Researcher: How does a small protein cover a patch of oily side chains while satisfying the polar groups around it? That is the problem posed by this site on EIIBCA-Bgl, from Bacillales.

The target sequence: MLSPLAGDVVKLSSISDVAFSSGSLGQGVAIEPTEGRLVAPVSGTVSALFPTHHAIGITTETGAEVLIHIGMDTVQLEGKHFKAHVAQGEFVEKGQLLIEFDLDAIIRSGRALTTPVIVTNRKQIAPSQASRVQTGEALFVINE

The starting minibinder, 63 residues long: QYPMSGAFIDLMEFVAEEAVKKSGNPKIYELVRKAIRERLNENGGQYSFSEMKKLAREVIAAN

Backbone model:
């Protein structure tokens, strides 16, 4: 699985939202993005595209679901500063541009950019040891 | 009762909205939200997005 974002890799446990930090929603990491581009971390179907475009789920052919939630409380922006390039139900290839977002505008709104990247239906992942990633670099391996 | 974080509510509301669209029944929205909250409490504050979606299908089937 490739990194969907460029930025600093941080532990999920450091996130203020307990649903992410506890691992309740899934295993993974978070990324503090340095660029406003979100690309597909895996090839698969867009199984969830939130109407405000701040979160997206991709389901692989093996049924693993990767959920990416851009920032904290960003649903409250009501779609401002997000642009989706894909639709729910669409097949996407890894590395394909999915969502563009305006980092500065989100920060100015008073919201964190911290972006969980989690696998919602698998119990084990093997994270990369990198502390900073570019889009398309390895982020973690999903163990089936 | 366990509190629901902003992220949990965000995901739960997405699942409930999708369930209304799939069933065509507006009453499903509150039934799904209620069911997810009950499962969160039964599971000691743990409930995943994939489990929410599975539960929504069960609620649709029962109503």
């Amino acid at each position: 699985m490739l990194s969907p974002l460029a930025g600093d890799v941080v532990k999920l446990s450091s996130i203020s939202d307990v649903a992410f930090s506890s691992g309740s929603l899934g295993q993974g990491v978070a990324i503090e993005p340095t660029e406003g581009r979100l690309v597909a971390p895996v090839s698969g179907t867009v199984s969830a595209l939130f109407p405000t475009h701040h979160a997206i789920g991709i389901t692989t052919e093996t049924g693993a679901e990767v959920l990416i939630h851009i920032g904290m409380d960003t649903v409250q922006l009501e779609g401002k500063h997000f642009k989706a390039h894909v639709a729910q139900g669409e097949f996407v290839e890894k590395g394909q541009l999915l969502i563009e977002f305006d980092l500065d505008a989100i920060i100015r709104s008073g919201r964190a950019l911290t972006t969980p990247v989690i696998v919602t239906n698998r119990k084990q992942i093997a994270p990369s040891q990198a502390s900073r990633v570019q889009t398309g670099e390895a982020l973690f391996v999903i163990n089936e | 009762q366990y509190p629901m974080s902003g992220a949990f509510i965000d995901l739960m509301e997405f699942v409930a909205e999708e369930a209304v669209k799939k069933s065509g029944n507006p009453k499903i929205y509150e039934l799904v939200r209620k069911a997810i909250r009950e499962r969160l409490n039964e599971n000691g504050g743990q409930y995943s997005f994939s489990e929410m979606k599975k539960l929504a299908r069960e609620v649709i089937a029962a109503n």

Modeller: The binder's first helix and the start of its third cover target L25, A48, F50 and L67, with polar contacts to target D17, S24, E65 and Q88, among others. Every structure and outcome here is a computed prediction, untested by experiment.

Researcher: Binder S5 hydrogen-bonds to target D17, and binder F49 rests against target A48, F50, E65, L67 and T120. Does S5A/F49I help or hurt?

Modeller: It hurts predicted binding badly, leaving no reliable placement. Losing either the hydroxyl or the aromatic ring could be responsible.

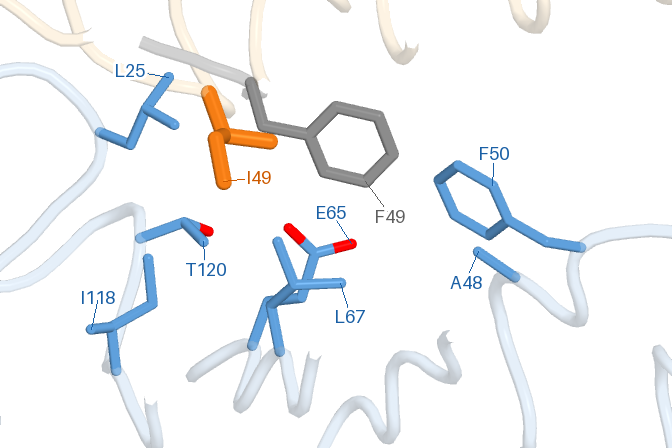
F49I laid onto the earlier pose, with the old side chain gray, the new one orange, and target residues including A48, F50 and L67 blue. Only one of the repeated predictions is pictured each time, with dashes for its possible hydrogen bonds; the text goes by what most predictions agree on, which may be fewer bonds.

Researcher: In helix 1, binder A7 touches target F20 and bonds through its backbone to target D17, while binder F14 covers target A48, F50 and P51. What does A7F/F14M do to the interaction?

Modeller: It loosens the modelled interaction greatly, and no dependable pose emerges. Crowding at position 7 and a lost ring at 14 are both plausible causes.

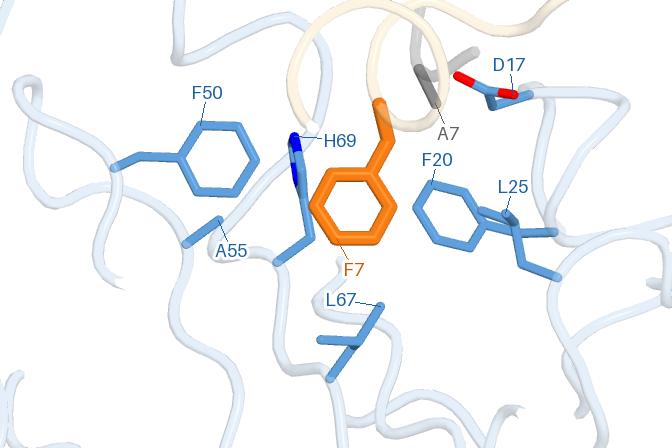
A7F beside target D17, F20 and H69.

Researcher: Binder F8 grazes target A19 and L25. Does F8H/F49L, which also replaces the ring on the oily patch, reduce binding?

Modeller: Yes, predicted binding falls. Binder H8 meets target A19 and hydrogen-bonds to target S24, but binder L49 retains only target E65. New backbone bonds to target S24 apparently cannot offset the lost packing, though neither mutation is isolated.

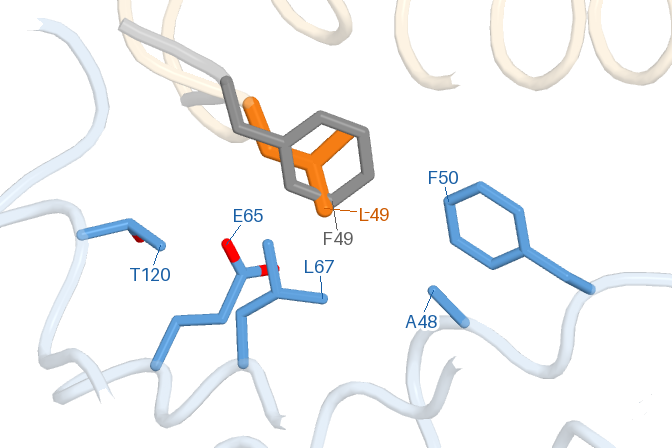
F49L beside target A48, F50, E65, L67 and T120.

Researcher: Binder Y47, in a loop, bonds through its backbone to target S24. Does Y47L show enhanced affinity over the running best?

Modeller: Yes, predicted affinity is enhanced, and Y47L is carried forward. Leucine keeps the same backbone bond, so the contacts don't explain the gain.

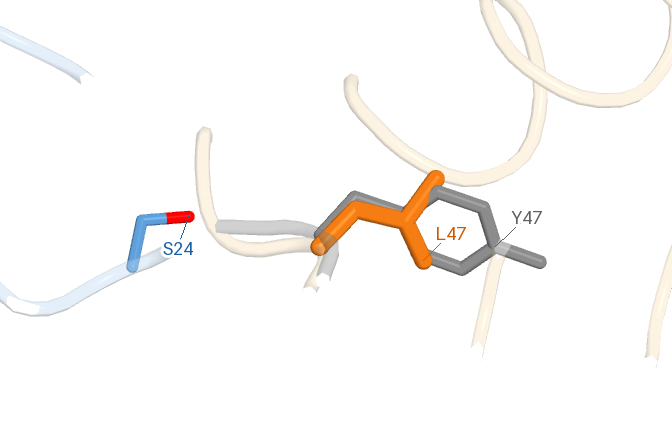
Y47L beside target S24.

Researcher: Should F49R, replacing the ring against target A48, F50 and L67, go into affinity maturation?

Modeller: No, it is predicted to undermine binding severely. The binder finds no convincing position, probably because a charged side chain suits this largely nonpolar surface poorly.

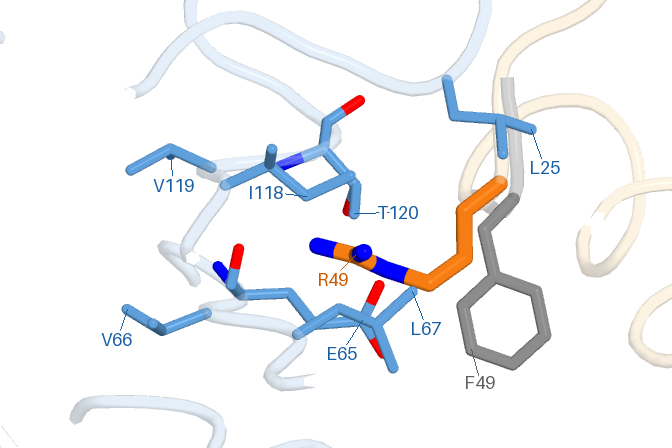
F49R laid onto the earlier pose, near target L25, E65, L67 and T120.

Researcher: Binder E18 hydrogen-bonds to target Q88, and binder K53 forms a salt bridge with target E65. Does E18N/K53P help or hurt?

Modeller: It hurts greatly in the prediction, and the pose becomes uncertain. Proline may disrupt helix 3, and asparagine may fall short of target Q88.

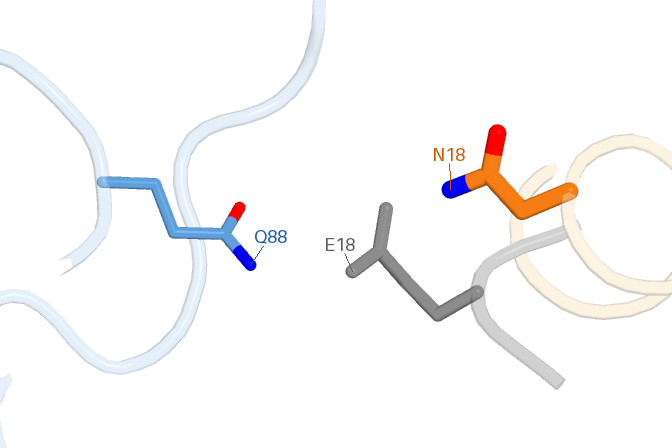
E18N near target Q88.

Researcher: Binder F14 lies over target A48 through P51, while binder S48 pairs backbones with target S24 and touches target L25. Say what F14I/S48A does to the interaction.

Modeller: The computed interaction loosens sharply, with no trustworthy arrangement. Branched isoleucine may be a poor substitute for a flat ring, but the serine mutation could also contribute.

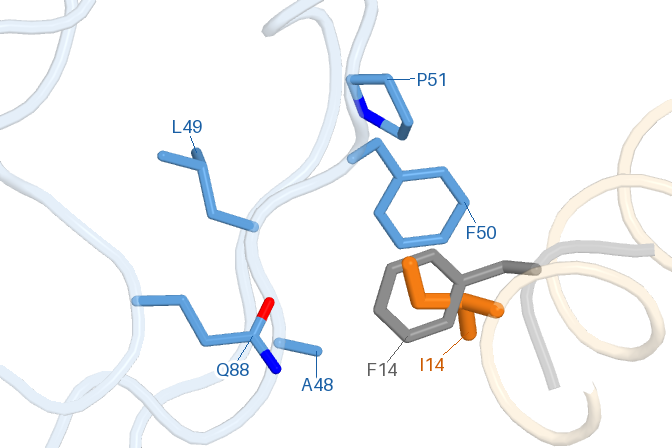
F14I beside target A48, L49, F50 and P51.

Researcher: In the binder's loops, N25 has no lasting target contact and Q46 leans on target S24. Does N25D/Q46M reduce binding?

Modeller: No, predicted binding increases, and both join the running best. Binder M46 still touches target S24 and binder D25 has no steady partner, so the contacts leave the gain unexplained.

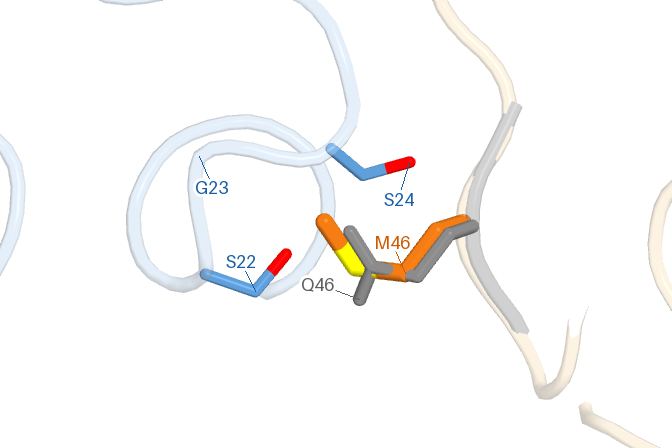
Q46M beside target S22, G23 and S24.

Researcher: Binder S50 touches target T120 and bonds to its backbone, while binder K53 pairs with target E65. Does S50W/K53D enhance affinity?

Modeller: No, expected affinity is greatly diminished. Tryptophan lies against target T120 and N121 without the hydrogen bond, and the salt bridge disappears. The missing hydroxyl may matter, as may repulsion between aspartate and target E65.

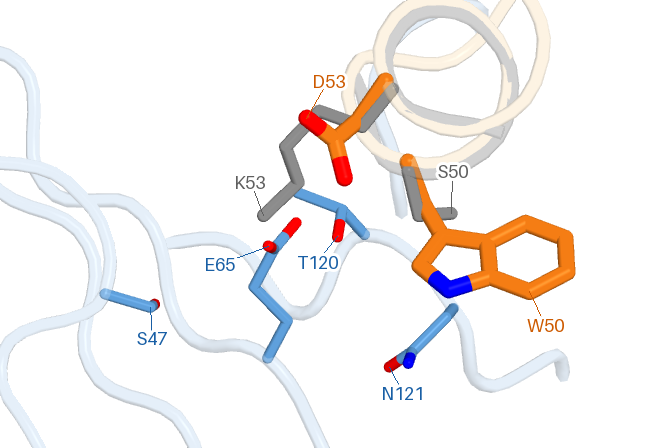
S50W/K53D near target E65, T120 and N121.

Researcher: Should K53N alone, replacing that partner of target E65, go into affinity maturation?

Modeller: It is optional: predicted binding seems unaffected, and the running best stands. Asparagine makes no steady contact, but binder S50 gains hydrogen bonds to target E65 and T120, perhaps compensating for the salt bridge.

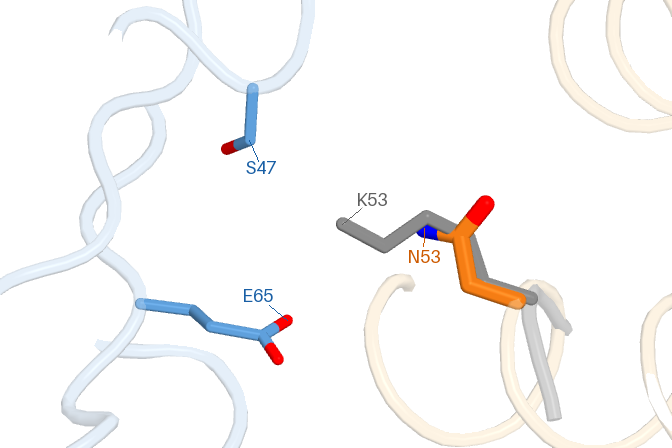
K53N near target S47 and E65.

Researcher: Binder D10 touches target F50 and V75 and hydrogen-bonds to target H54 and H69. Binder F49 still covers the oily patch. Does D10N/F49H help or hurt?

Modeller: It hurts modelled binding severely. Binder N10 keeps only target V75, and binder H49 only target T120. Removing the charge may weaken the bonds to the target histidines, while a more polar ring may fit the patch poorly.

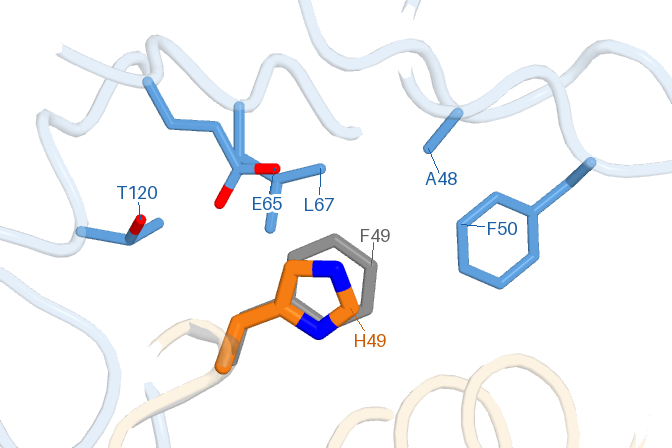
F49H beside target A48, F50, L67 and T120.

Researcher: Binder L11 sits against target L25, F50 and L67, and binder K53 retains its salt bridge. What does L11A/K53M do to the interaction?

Modeller: It tightens the predicted interaction, and both mutations are kept. Alanine only brushes target L25 and F50, and methionine has no stable partner. However, binder F49 gains a backbone bond with target L25, and binder S50 bonds to target E65 and T120. A smaller residue at 11 might let this segment settle, though the two effects aren't separated.

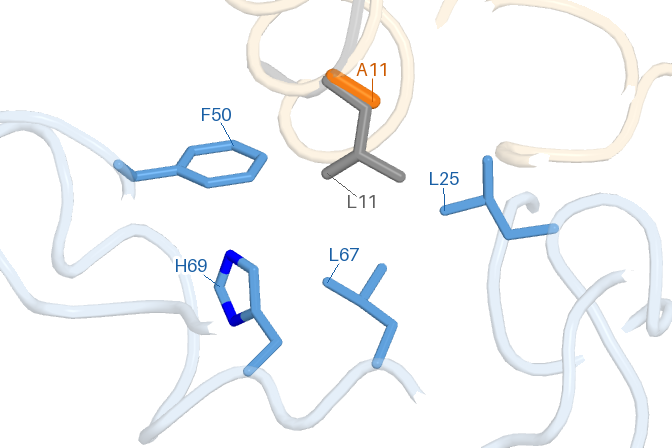
L11A beside target L25, F50, L67 and H69.

Researcher: Binder I28, in helix 2, makes no persistent target contact. Does I28M reduce binding?

Modeller: No, predicted binding holds, and the running best is unchanged. Methionine also stays off the interface, which probably explains it.

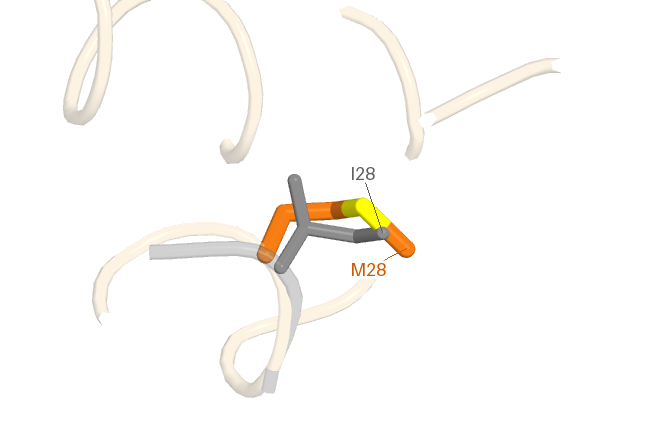
I28M, with no target residue close enough to draw.

Researcher: Does E18F, replacing the hydrogen-bond partner of target Q88, show enhanced affinity?

Modeller: No, computed affinity is diminished. The ring only skims that glutamine and cannot replace the hydrogen bond, the likely source of the loss.

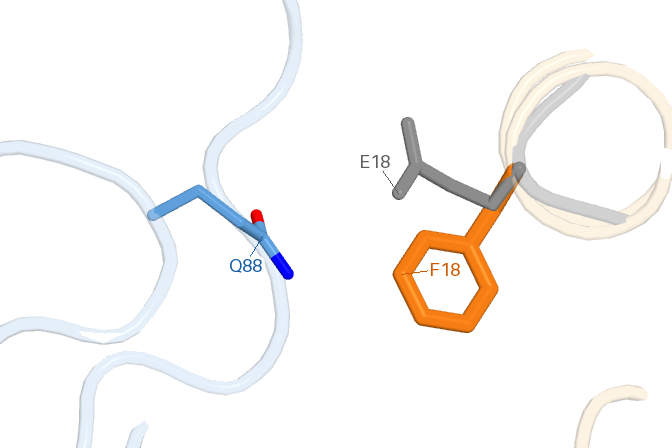
E18F near target Q88.

Researcher: Binder A7 contacts target D17 and F20, and binder A11 lightly touches target L25 and F50. Should A7I/A11S go into affinity maturation?

Modeller: No, it is expected to undermine binding heavily. Isoleucine reaches target F20, H69 and M72, and serine grazes target F50 and L67, but backbone bonds with target D17, L25 and T120 are lost. Extra bulk at 7 or polarity at 11 may unseat the binder.

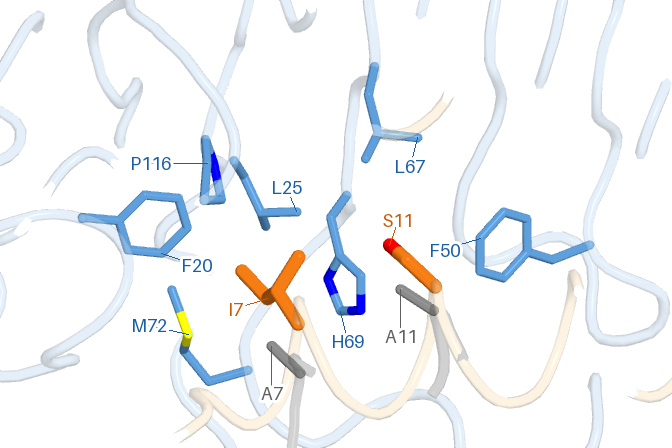
A7I/A11S among target F20, F50, L67, H69 and M72.

Researcher: Does A7V/F49I help or hurt? It replaces that same alanine by target F20, and the ring on target A48, F50, L67 and T120.

Modeller: It hurts predicted binding greatly. The pose shifts, with valine against target F20 and H69 and isoleucine touching only target E65. Hydrogen bonds to target D17, S24, L25 and Q88 disappear. Either branched side chain could be disturbing the fit.

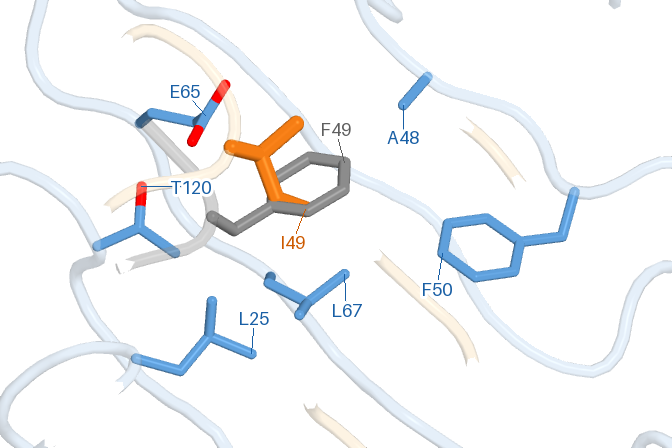
F49I near target L25, F50, E65 and L67.

Researcher: Neither P3 nor I28 of the binder steadily touches the target. Say what P3I/I28M does to the interaction.

Modeller: Nothing notable: the modelled interaction holds, and neither is adopted. Both replacements also lack steady contacts, presumably why they matter little.

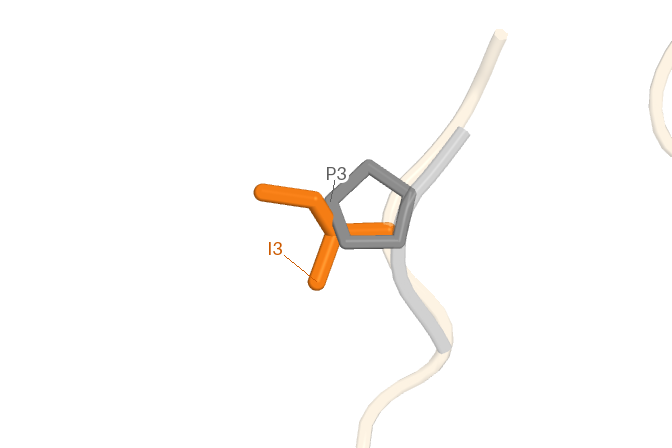
P3I, with no target residue near enough to show.

Researcher: Binder S48 touches target L25 and bonds to the backbones of target S24 and T120, next to binder F49 on the oily patch. Does S48K/F49Y reduce binding?

Modeller: Yes, predicted binding drops steeply. Lysine keeps target S24 and L25 but loses target T120, tyrosine touches only that threonine, and binder S50 loses bonds to target E65 and T120. The patch may not accommodate tyrosine's hydroxyl, or lysine may upset the neighbouring hydrogen bonds.

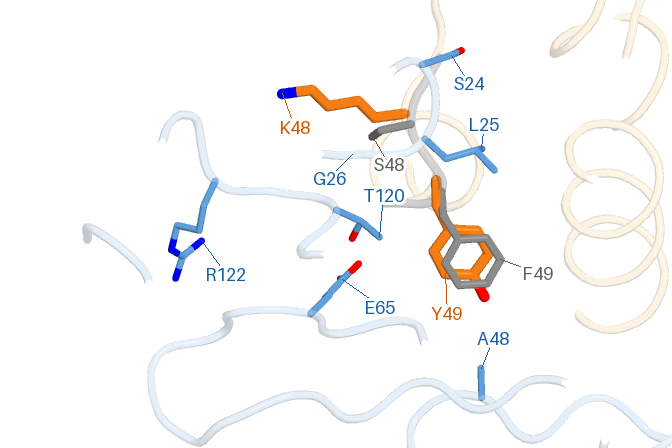
S48K/F49Y near target S24, L25, E65 and T120.

Researcher: Binder A11 brushes target L25 and F50, and binder F14 covers target A48, F50 and P51. Does A11L/F14D enhance affinity over the running best?

Modeller: No, predicted affinity is far lower, with no credible pose. Aspartate would put a charge against nonpolar residues, and restoring leucine may undo some of the earlier gain.

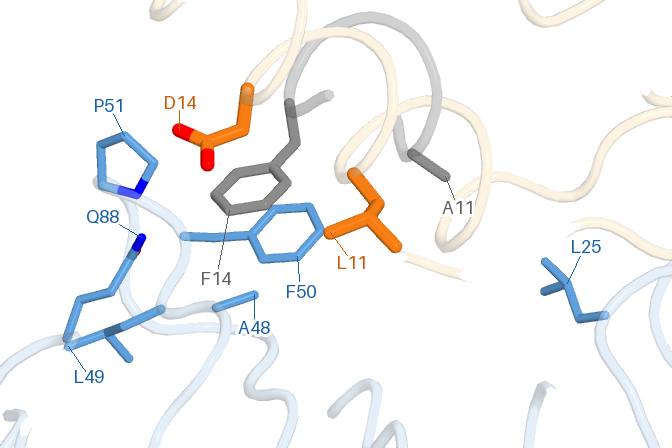
A11L/F14D beside target L25, A48, F50 and P51.

Researcher: Which design comes out best overall?

Modeller: The one carrying L11A/N25D/Q46M/Y47L/K53M. It is predicted to bind far better than the start, with a confidently modelled interface.

Its sequence: QYPMSGAFIDAMEFVAEEAVKKSGDPKIYELVRKAIRERLNENGGMLSFSEMMKLAREVIAAN

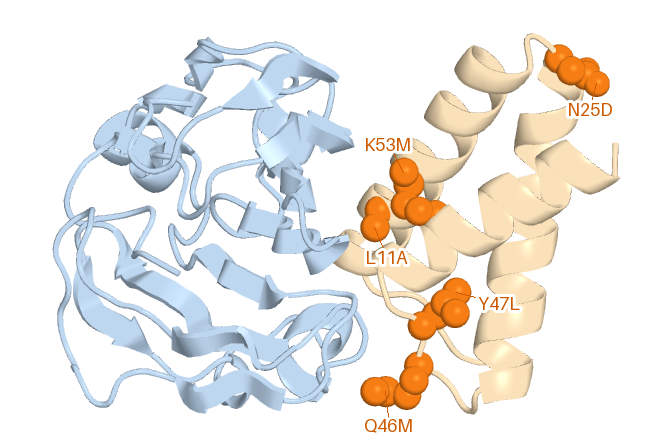
The whole final complex, with the target pale blue, the binder pale orange and the side chains that differ from the start as orange spheres.

Researcher: What does this target want from a binder?

Modeller: The predictions favor phenylalanine at binder position 49, over target A48, F50, L67 and T120, and at position 14, over target A48, F50 and P51. Every variant replacing either ring fares worse, although only F49R is a lone mutation. They also favor small alanines at binder positions 7 and 11, on evidence from paired mutations.

Around that core, they favor keeping binder E18 for target Q88, binder S5 for target D17, and the serines at binder 48 and 50 for hydrogen bonds around target T120. Binder D10 stays too, though it finally contacts only target V75. Binder M46 and L47 suit a segment whose backbone bonds to target S24 and L25, while the salt bridge from position 53 appears dispensable.

The predictions argue against charge at binder 49 and a nonpolar ring at 18. Less certainly, they also discourage charge at 14, bulk at 7 or 50, and proline or aspartate at 53.